# Redesigning an antibody against a PqqD family protein

The starting design is an antibody Fv that sits against a PqqD family protein from Enterobacterales, holding it mostly through the heavy chain loops.

Target: MNEKFFFISEDVKWKEVNESIIIDPDYALNSTAAFVFKRITDGLSNLQIADALSMEFDADISVITADLEDLLQDMQEEKIIKEATQRN

Starting design: VH: QVQLVQSGAEVKKPGASVKVSCKGSGYAFLFNNMHWVRQAPGQRLEWIGEIEPLSGKTYYNQKFKGRVTLTVDISASTAYMELSSLRSEDTAVYYCARDDNKKPPRYLMLVWGQGTLVTVSS VL: DVVMTQSPLSLPVTPGEPASISCRSSQSLVDRDGNNALNWYLQKPGQSPQLLIYGASNRASGVPDRFSGSGSGTDFTLKISRVEAEDVGVYYCMQYLEYPFTFGQGTKVEIK

The predicted pose of the binder on its target:
């Protein structure tokens, strides 16, 4: 997994409900996907997020990596996040 | 392509336990909740509980609390439902069903497994 | 537990005619955001359930526009504007406002 940075798309509206996140109009994140989203708002890279997930949930990073890539790709396709360019 | 594949039919005696598996593929297994639902012959669907795969957090229908345990093996992308102290009334088809994080929170149980028949007879 | 009550329980229909299924909850299903926590599922013969309507009135992806949901609070309706042979099966409403999630008894739609 190559290191990438993301940011929340400008017009995205969201709110935290308990440990979940609701993103207008049609996207929902359970508590663990919400953990990822919050780390994106904190400016962490995909690699740093994988490390944070591994530490928080005591899970092998190799198990986490593929599913994290799928989640991040889904968020990009739904225009929730954008990949930062290398010239940020 | 089939995203949720359940283990095969089981025949059990009263008092035994059964453990049904549900293997996920083709989606982000760790980030989507898994539900378990059963349907006894000629009866309505009945929600058993749900699990968050990565955190292991569970929510149970109180009717089954004490007899049901939901677990996951995250390395195998497989969820399990174990039901103990089986009685004839537990004869049912057991389904796993996943949420979809690409849909609003109102999109519970979008994708279902094929079902697993559990028969409890003496 | 929230009790979900469907009517009718059996609904024989002639192809091409409309069908209407009622679902009533023992308490309001309106959440903090004003949304109705009510889904409709169809279980075709020999198949697993499939999502038709979410949030009382929104069609799931790929669901034909002859299906529509309406209602709010405690009273909900699923309508099929023109029933087709492929629409046979058992229709369930489900509430997800409170744990445990609960289903109605089901409405069996069949061709007469």

Every structure and every effect on binding here is a computer prediction, not a measurement. Antibody residues carry HC or LC for heavy or light chain, unprefixed residues are the target's, and numbering runs sequentially along each chain.

In CDR-H1, HC F31 nestles among the target's helices, touching T32, A33, V36, L53, D67, L68 and L71. CDR-H2 adds polar contacts and leans on F57, CDR-H3 reaches D26, A28 and D74, and the light chain supplies a salt bridge to K15. Each candidate is built on, and compared with, the best design so far: the incumbent.

## HC N33H/E52D/S55T

HC N33 and HC E52 hydrogen-bond to N30 and S31 respectively, while HC S55 rests on F57. The prediction is that these mutations greatly weaken binding. No reliable pose emerges, though a bulkier histidine and a shorter acid could both disturb closely spaced hydrogen bonds.

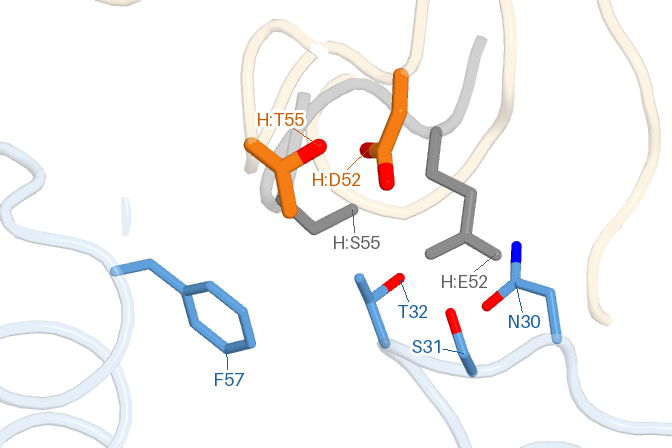
HC E52D/S55T near N30, S31 and F57, with old side chains gray, new ones orange and target residues blue. Here and below, any dashes link polar atoms that lie close in one sampled model; the text follows the consensus of the predictions, so the two can differ.

## HC L30Y/F31Y/N101V/K103H

HC L30 touches V63, I64 and D67, HC F31 fills its helical pocket, and HC N101 and HC K103 graze Y27 and A28. The computed verdict: strongly unfavorable. The antibody cannot be placed with confidence; perhaps the tyrosines crowd the helices.

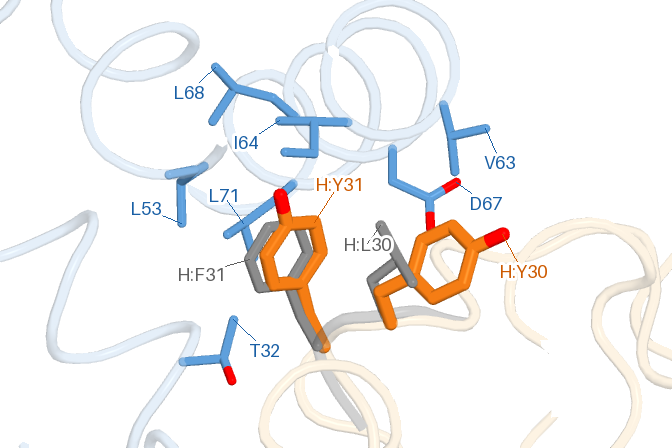
HC L30Y/F31Y beside L53, V63, D67 and L71.

## HC A28S/S55T/P104I

HC A28, HC S55 and HC P104 lie against D67, F57 and D26 respectively. Predicted affinity worsens. The serine bonds to the helix backbone and the isoleucine spreads across I22 and D26 through A28, but HC L30 loses V63 and HC F31 loses L68. Looser helix packing may outweigh the gains.

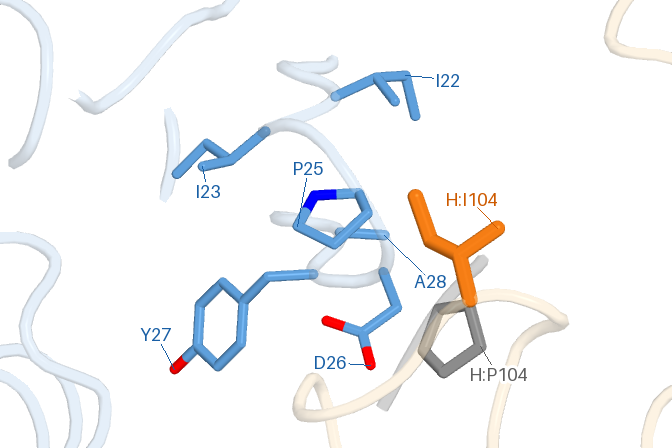
HC P104I beside I22, D26, Y27 and A28.

## HC P105R

HC P105 sits against the target's A28. Following the switch to arginine, the modelled complex is more stable, and this becomes the incumbent. HC R105 makes a backbone-to-backbone hydrogen bond with D26, while HC N101 gains contacts with L29 and N30. Proline lacks a backbone NH and restricts the loop, so removing it may matter more than adding charge.

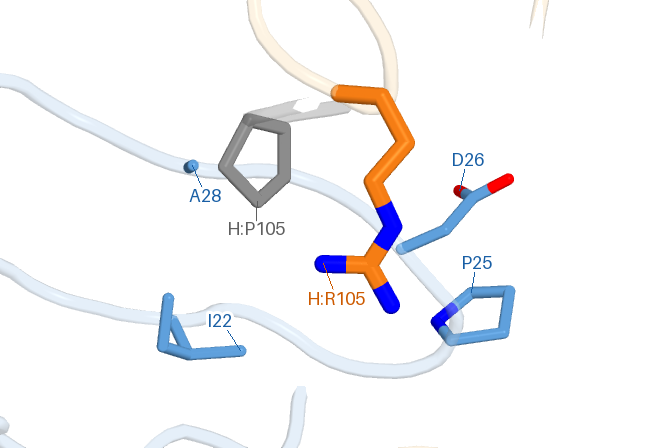
HC P105R beside I22, P25, D26 and A28.

## LC R32I

LC R32 only brushes V17. Isoleucine is expected to leave binding about unchanged, and is not kept. It finds no steady partner, and HC N101 lets go of L29 and N30, suggesting those contacts are dispensable.

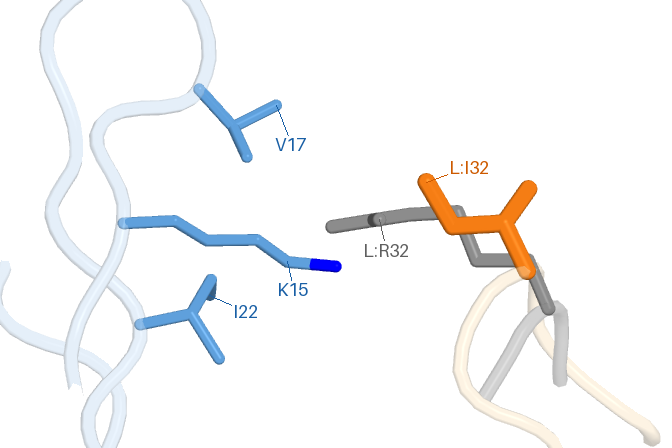
LC R32I near K15, V17 and I22.

## HC S55R/N101Q/P104N

HC S55 touches F57, HC N101 holds L29 and N30, and HC P104 rests on D26 and Y27. The predicted effect is very unfavorable. The arginine gains a bond to S31, but the glutamine loses N30, the asparagine hardly reaches the target, and HC R105 loses its backbone bond to D26. CDR-H3 probably sits less well.

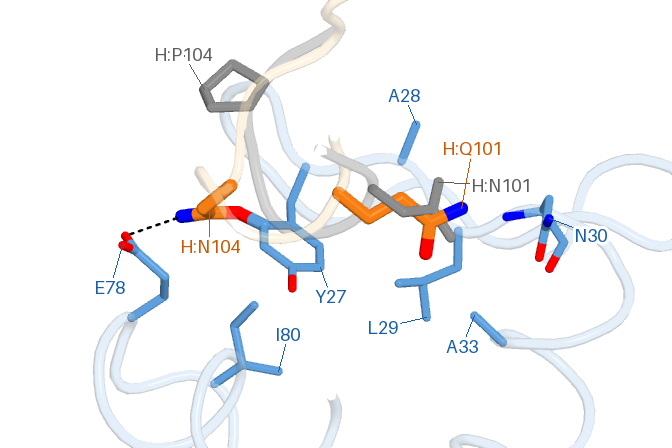
HC N101Q/P104N near Y27, L29, N30 and A33.

## HC K103V/M109L and LC Y99L

HC K103 forms a salt bridge with E78; HC M109 and LC Y99 have no steady target contact. Computed affinity improves, and all three mutations join the incumbent. The valine merely skims Y27 and A28, and neither leucine engages the target. The contacts do not explain this gain.

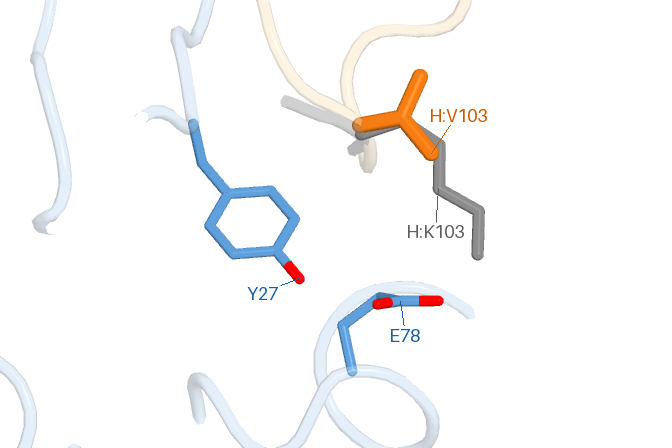
HC K103V near Y27 and E78.

## HC N33S and LC R32I/D33F

HC N33 bonds to N30, LC R32 now has no steady partner, and LC D33 pairs with K15. After these mutations, the modelled complex is about equally stable, so the incumbent stays.

The serine keeps the N30 bond, and HC E52 gains bonds to T32. LC I32 meets K15 and I22, while LC F33 covers K13, W14, I22, I23 and D24. This may roughly repay the loss of the salt bridge and of HC I74's contact with V63.

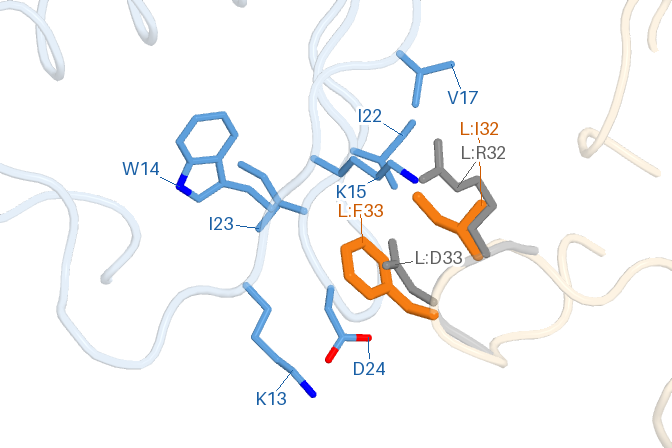
LC R32I/D33F near W14, K15 and I22, with the old binder laid onto the new pose.

## HC A28D/S55T/P104I

The original residues touch D67, F57 and D26 respectively. The forecast is much weaker binding. The threonine keeps F57 and the isoleucine meets Y27, but HC D28 lands among D67, D70 and D74, and HC F31 loses L53. Repulsion from this acidic helix is a plausible contributor.

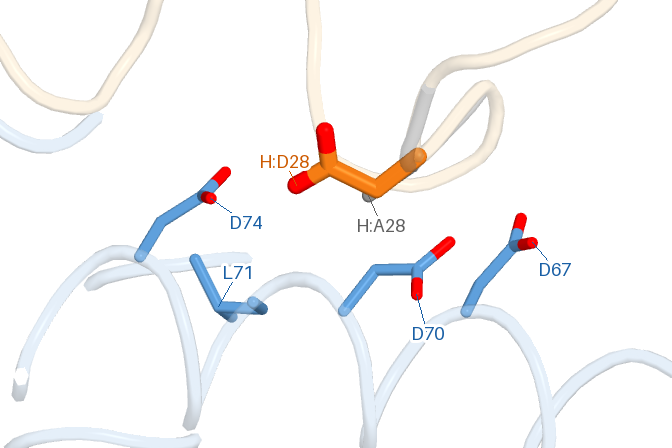
HC A28D beside D67, D70, L71 and D74.

## HC N33S/P104I/Y107F

HC N33 bonds to N30, HC P104 lies on D26, and HC Y107 makes no lasting contact. The computed call: unfavorable. The serine only grazes N30, the isoleucine moves to L29, and the phenylalanine stays unengaged. Proline may help shape the loop here, though its effect is not isolated.

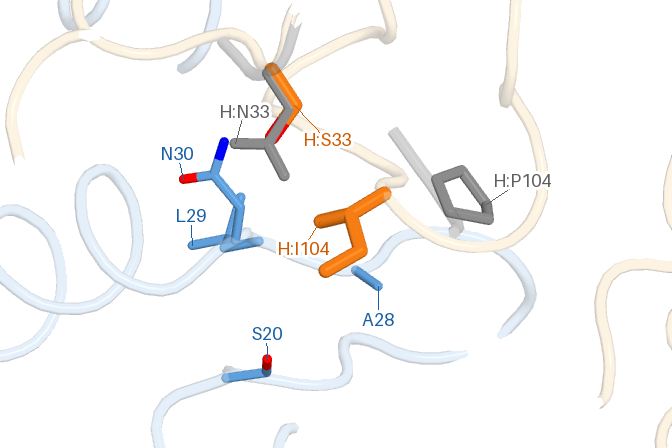
HC N33S/P104I near A28, L29 and N30, with the old binder laid onto the new pose.

## HC A28S

HC A28 rests against D67. Predicted affinity is roughly maintained with serine, and the incumbent stands. HC S28 bonds to the D67 backbone and CDR-H3 gains bonds to D26, while HC K102 slips off E78. The site seems to tolerate a small, neutral polar group.

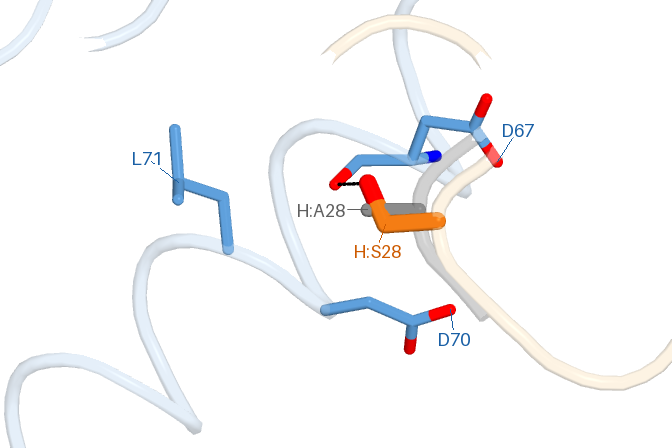
HC A28S beside D67, D70 and L71.

## HC F29L/F31M/N101F

HC F29 bonds to D67 through its backbone, HC F31 occupies the pocket, and HC N101 lightly touches A28, L29 and A33. With these mutations, the modelled complex is far less stable.

HC F101 packs widely, reaching L71, M75 and I80. However, the leucine loses the D67 bond, the methionine gives up V36, L53 and L68, and contacts from HC N33, HC S55 and HC K57 disappear. New packing apparently cannot make up for the original grip.

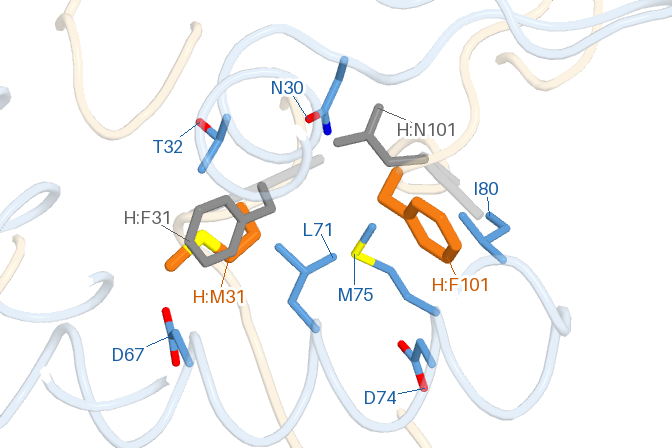
HC F31M/N101F among T32, D67, L71, M75 and I80.

## HC A28N/E52H/R105W

HC A28 touches D67, HC E52 engages N30 and S31, and HC R105 now lies on I22 and A28. Binding is expected to weaken sharply. With no dependable pose, contacts cannot say why, though losing the glutamate's hydrogen bond is one possibility.

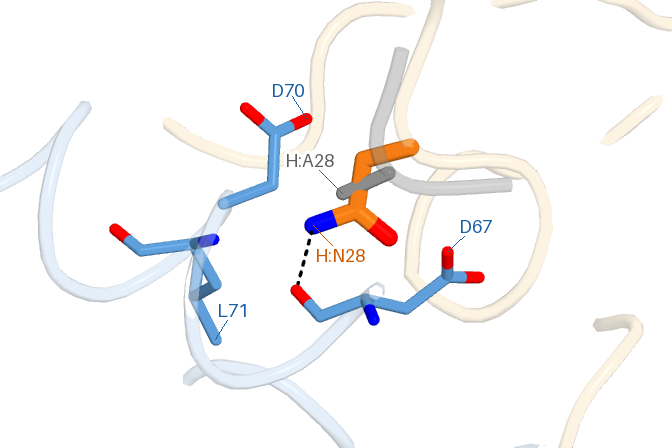
HC A28N near D67, D70 and L71.

## HC S55T/K57Q/R106N

HC S55 meets F57, HC K57 forms a salt bridge with E19, and HC R106 brushes D26. The predicted result: highly unfavorable. The threonine keeps F57, but the other two disengage, and bonds to N30, S31 and K15 vanish elsewhere. The E19 charge pair may help position the whole antibody.

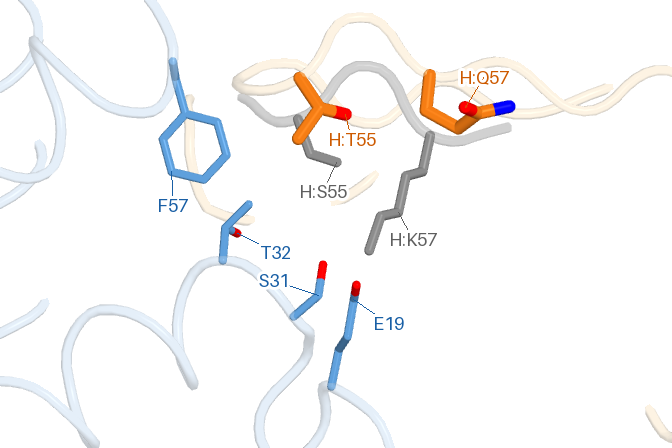
HC S55T/K57Q near E19, S31 and F57.

## HC E52Q

HC E52 lies against N30 and hydrogen-bonds to S31. Computed affinity falls steeply with glutamine. HC Q52 scarcely reaches S31, and HC N33 loses its N30 bond. Since the size hardly changes, this polar network likely depends on the carboxylate, a stronger hydrogen-bond acceptor than an amide.

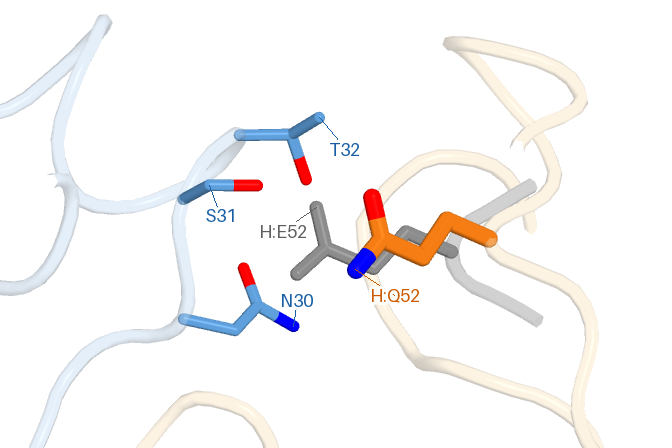
HC E52Q beside N30, S31 and T32.

## HC E52H/L54D/N101I/V103G

HC E52 holds S31, HC L54 covers T32 and F57, and HC N101 and HC V103 skim the strand around A28. Following these mutations, the complex is predicted to be much less stable. No trustworthy pose results. Removing the glutamate and putting a charge against F57 are both plausible causes.

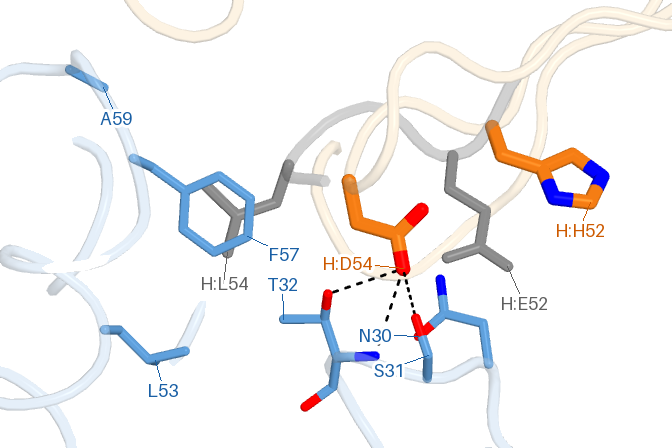
HC E52H/L54D near S31, T32 and F57.

## HC F31Y/V103L/P104N/R106Q

HC F31 sits in the pocket, HC V103 grazes Y27 and A28, and HC P104 rests on D26, which HC R106 just reaches. The prediction is far weaker binding. The tyrosine loses V36 and the asparagine leaves D26, while the glutamine settles there and the leucine stays peripheral. A hydroxyl may suit the greasy pocket poorly, but the lost proline could also matter.

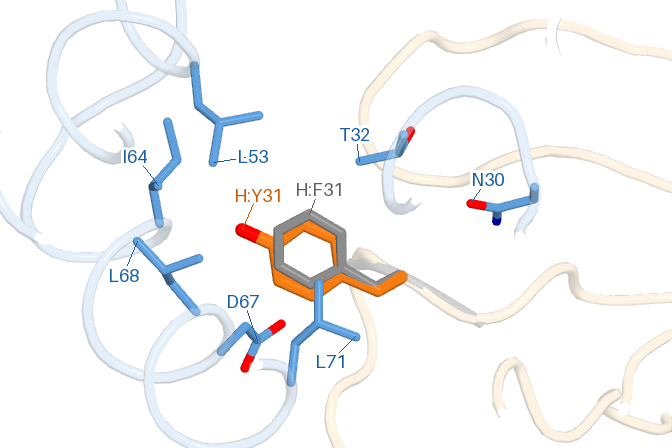
HC F31Y among T32, L53, D67, L68 and L71.

## HC A28S/N33S and LC R32I/D33F

HC A28 touches D67, HC N33 bonds to N30, LC R32 lacks a steady partner, and LC D33 pairs with K15. The computed verdict is favorable, and all four mutations are kept.

HC S28 hydrogen-bonds to D70, HC S33 retains N30, and HC E52 adds bonds to T32. LC I32 lies on K15, and LC F33 again covers the patch around W14 and I22. HC I74 loses V63 and HC K102 loses E78. HC A28S alone and the other three together were each about neutral, so the benefit seems to need the combination, perhaps through the new D70 bond.

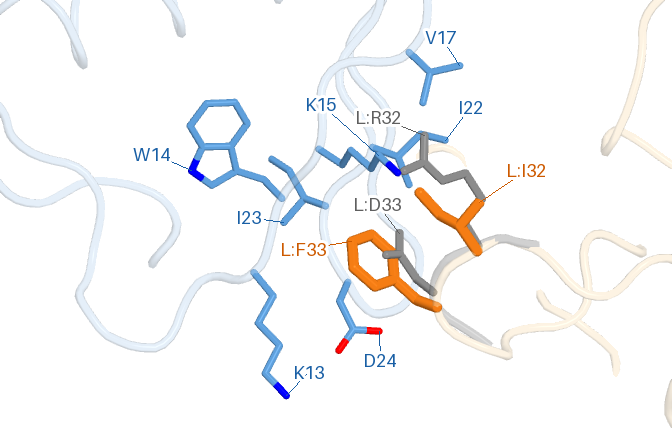
LC R32I/D33F near K13, W14, K15 and I22, with the old binder laid onto the new pose.

## HC A28S/N33S/K103V/P105R/M109L and LC R32I/D33F/Y99L

That last candidate is the best overall. It has a confidently modelled interface and is predicted to bind far better than the start.

Final design: VH: QVQLVQSGAEVKKPGASVKVSCKGSGYSFLFNSMHWVRQAPGQRLEWIGEIEPLSGKTYYNQKFKGRVTLTVDISASTAYMELSSLRSEDTAVYYCARDDNKVPRRYLLLVWGQGTLVTVSS VL: DVVMTQSPLSLPVTPGEPASISCRSSQSLVDIFGNNALNWYLQKPGQSPQLLIYGASNRASGVPDRFSGSGSGTDFTLKISRVEAEDVGVYYCMQYLELPFTFGQGTKVEIK

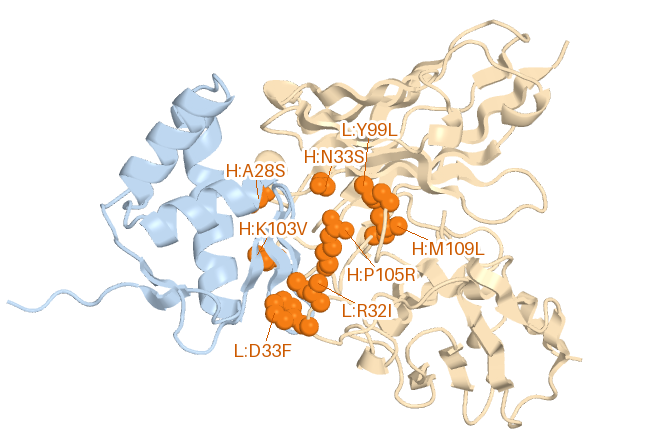
The final complex, with the target pale blue, the binder pale orange and side chains that differ from the start as orange spheres.

## What this target wants

The predictions favor a hydrophobic anchor on the helices: phenylalanine at HC 31 and leucine at HC 30, with nearby backbone bonds to D67. Beside it, they favor a polar network around N30, S31 and T32, built from glutamate at HC 52 and serine or asparagine at HC 33. The glutamate has the clearest support, since even glutamine is very costly. HC L54 on F57 and HC K57 opposite E19 complete this face.

At the edges, the predictions prefer arginine to proline at HC 105. In the final model, HC R106 supplies the backbone bond to D26, HC K102 pairs with E77, and HC V103 lies against D74, M75 and I80. Hydrophobic residues at LC 32 and LC 33 suit the target's strands, with a predicted gain only alongside serines at HC 28 and HC 33.

The predictions disfavor candidates that put an acid at HC 28, swap HC F31 for tyrosine or methionine, neutralize HC K57, or replace HC S55 or HC P104, although none of these changes was tried alone. Extra contacts elsewhere appear to be a poor trade for loosening the helix anchor or its neighboring hydrogen bonds.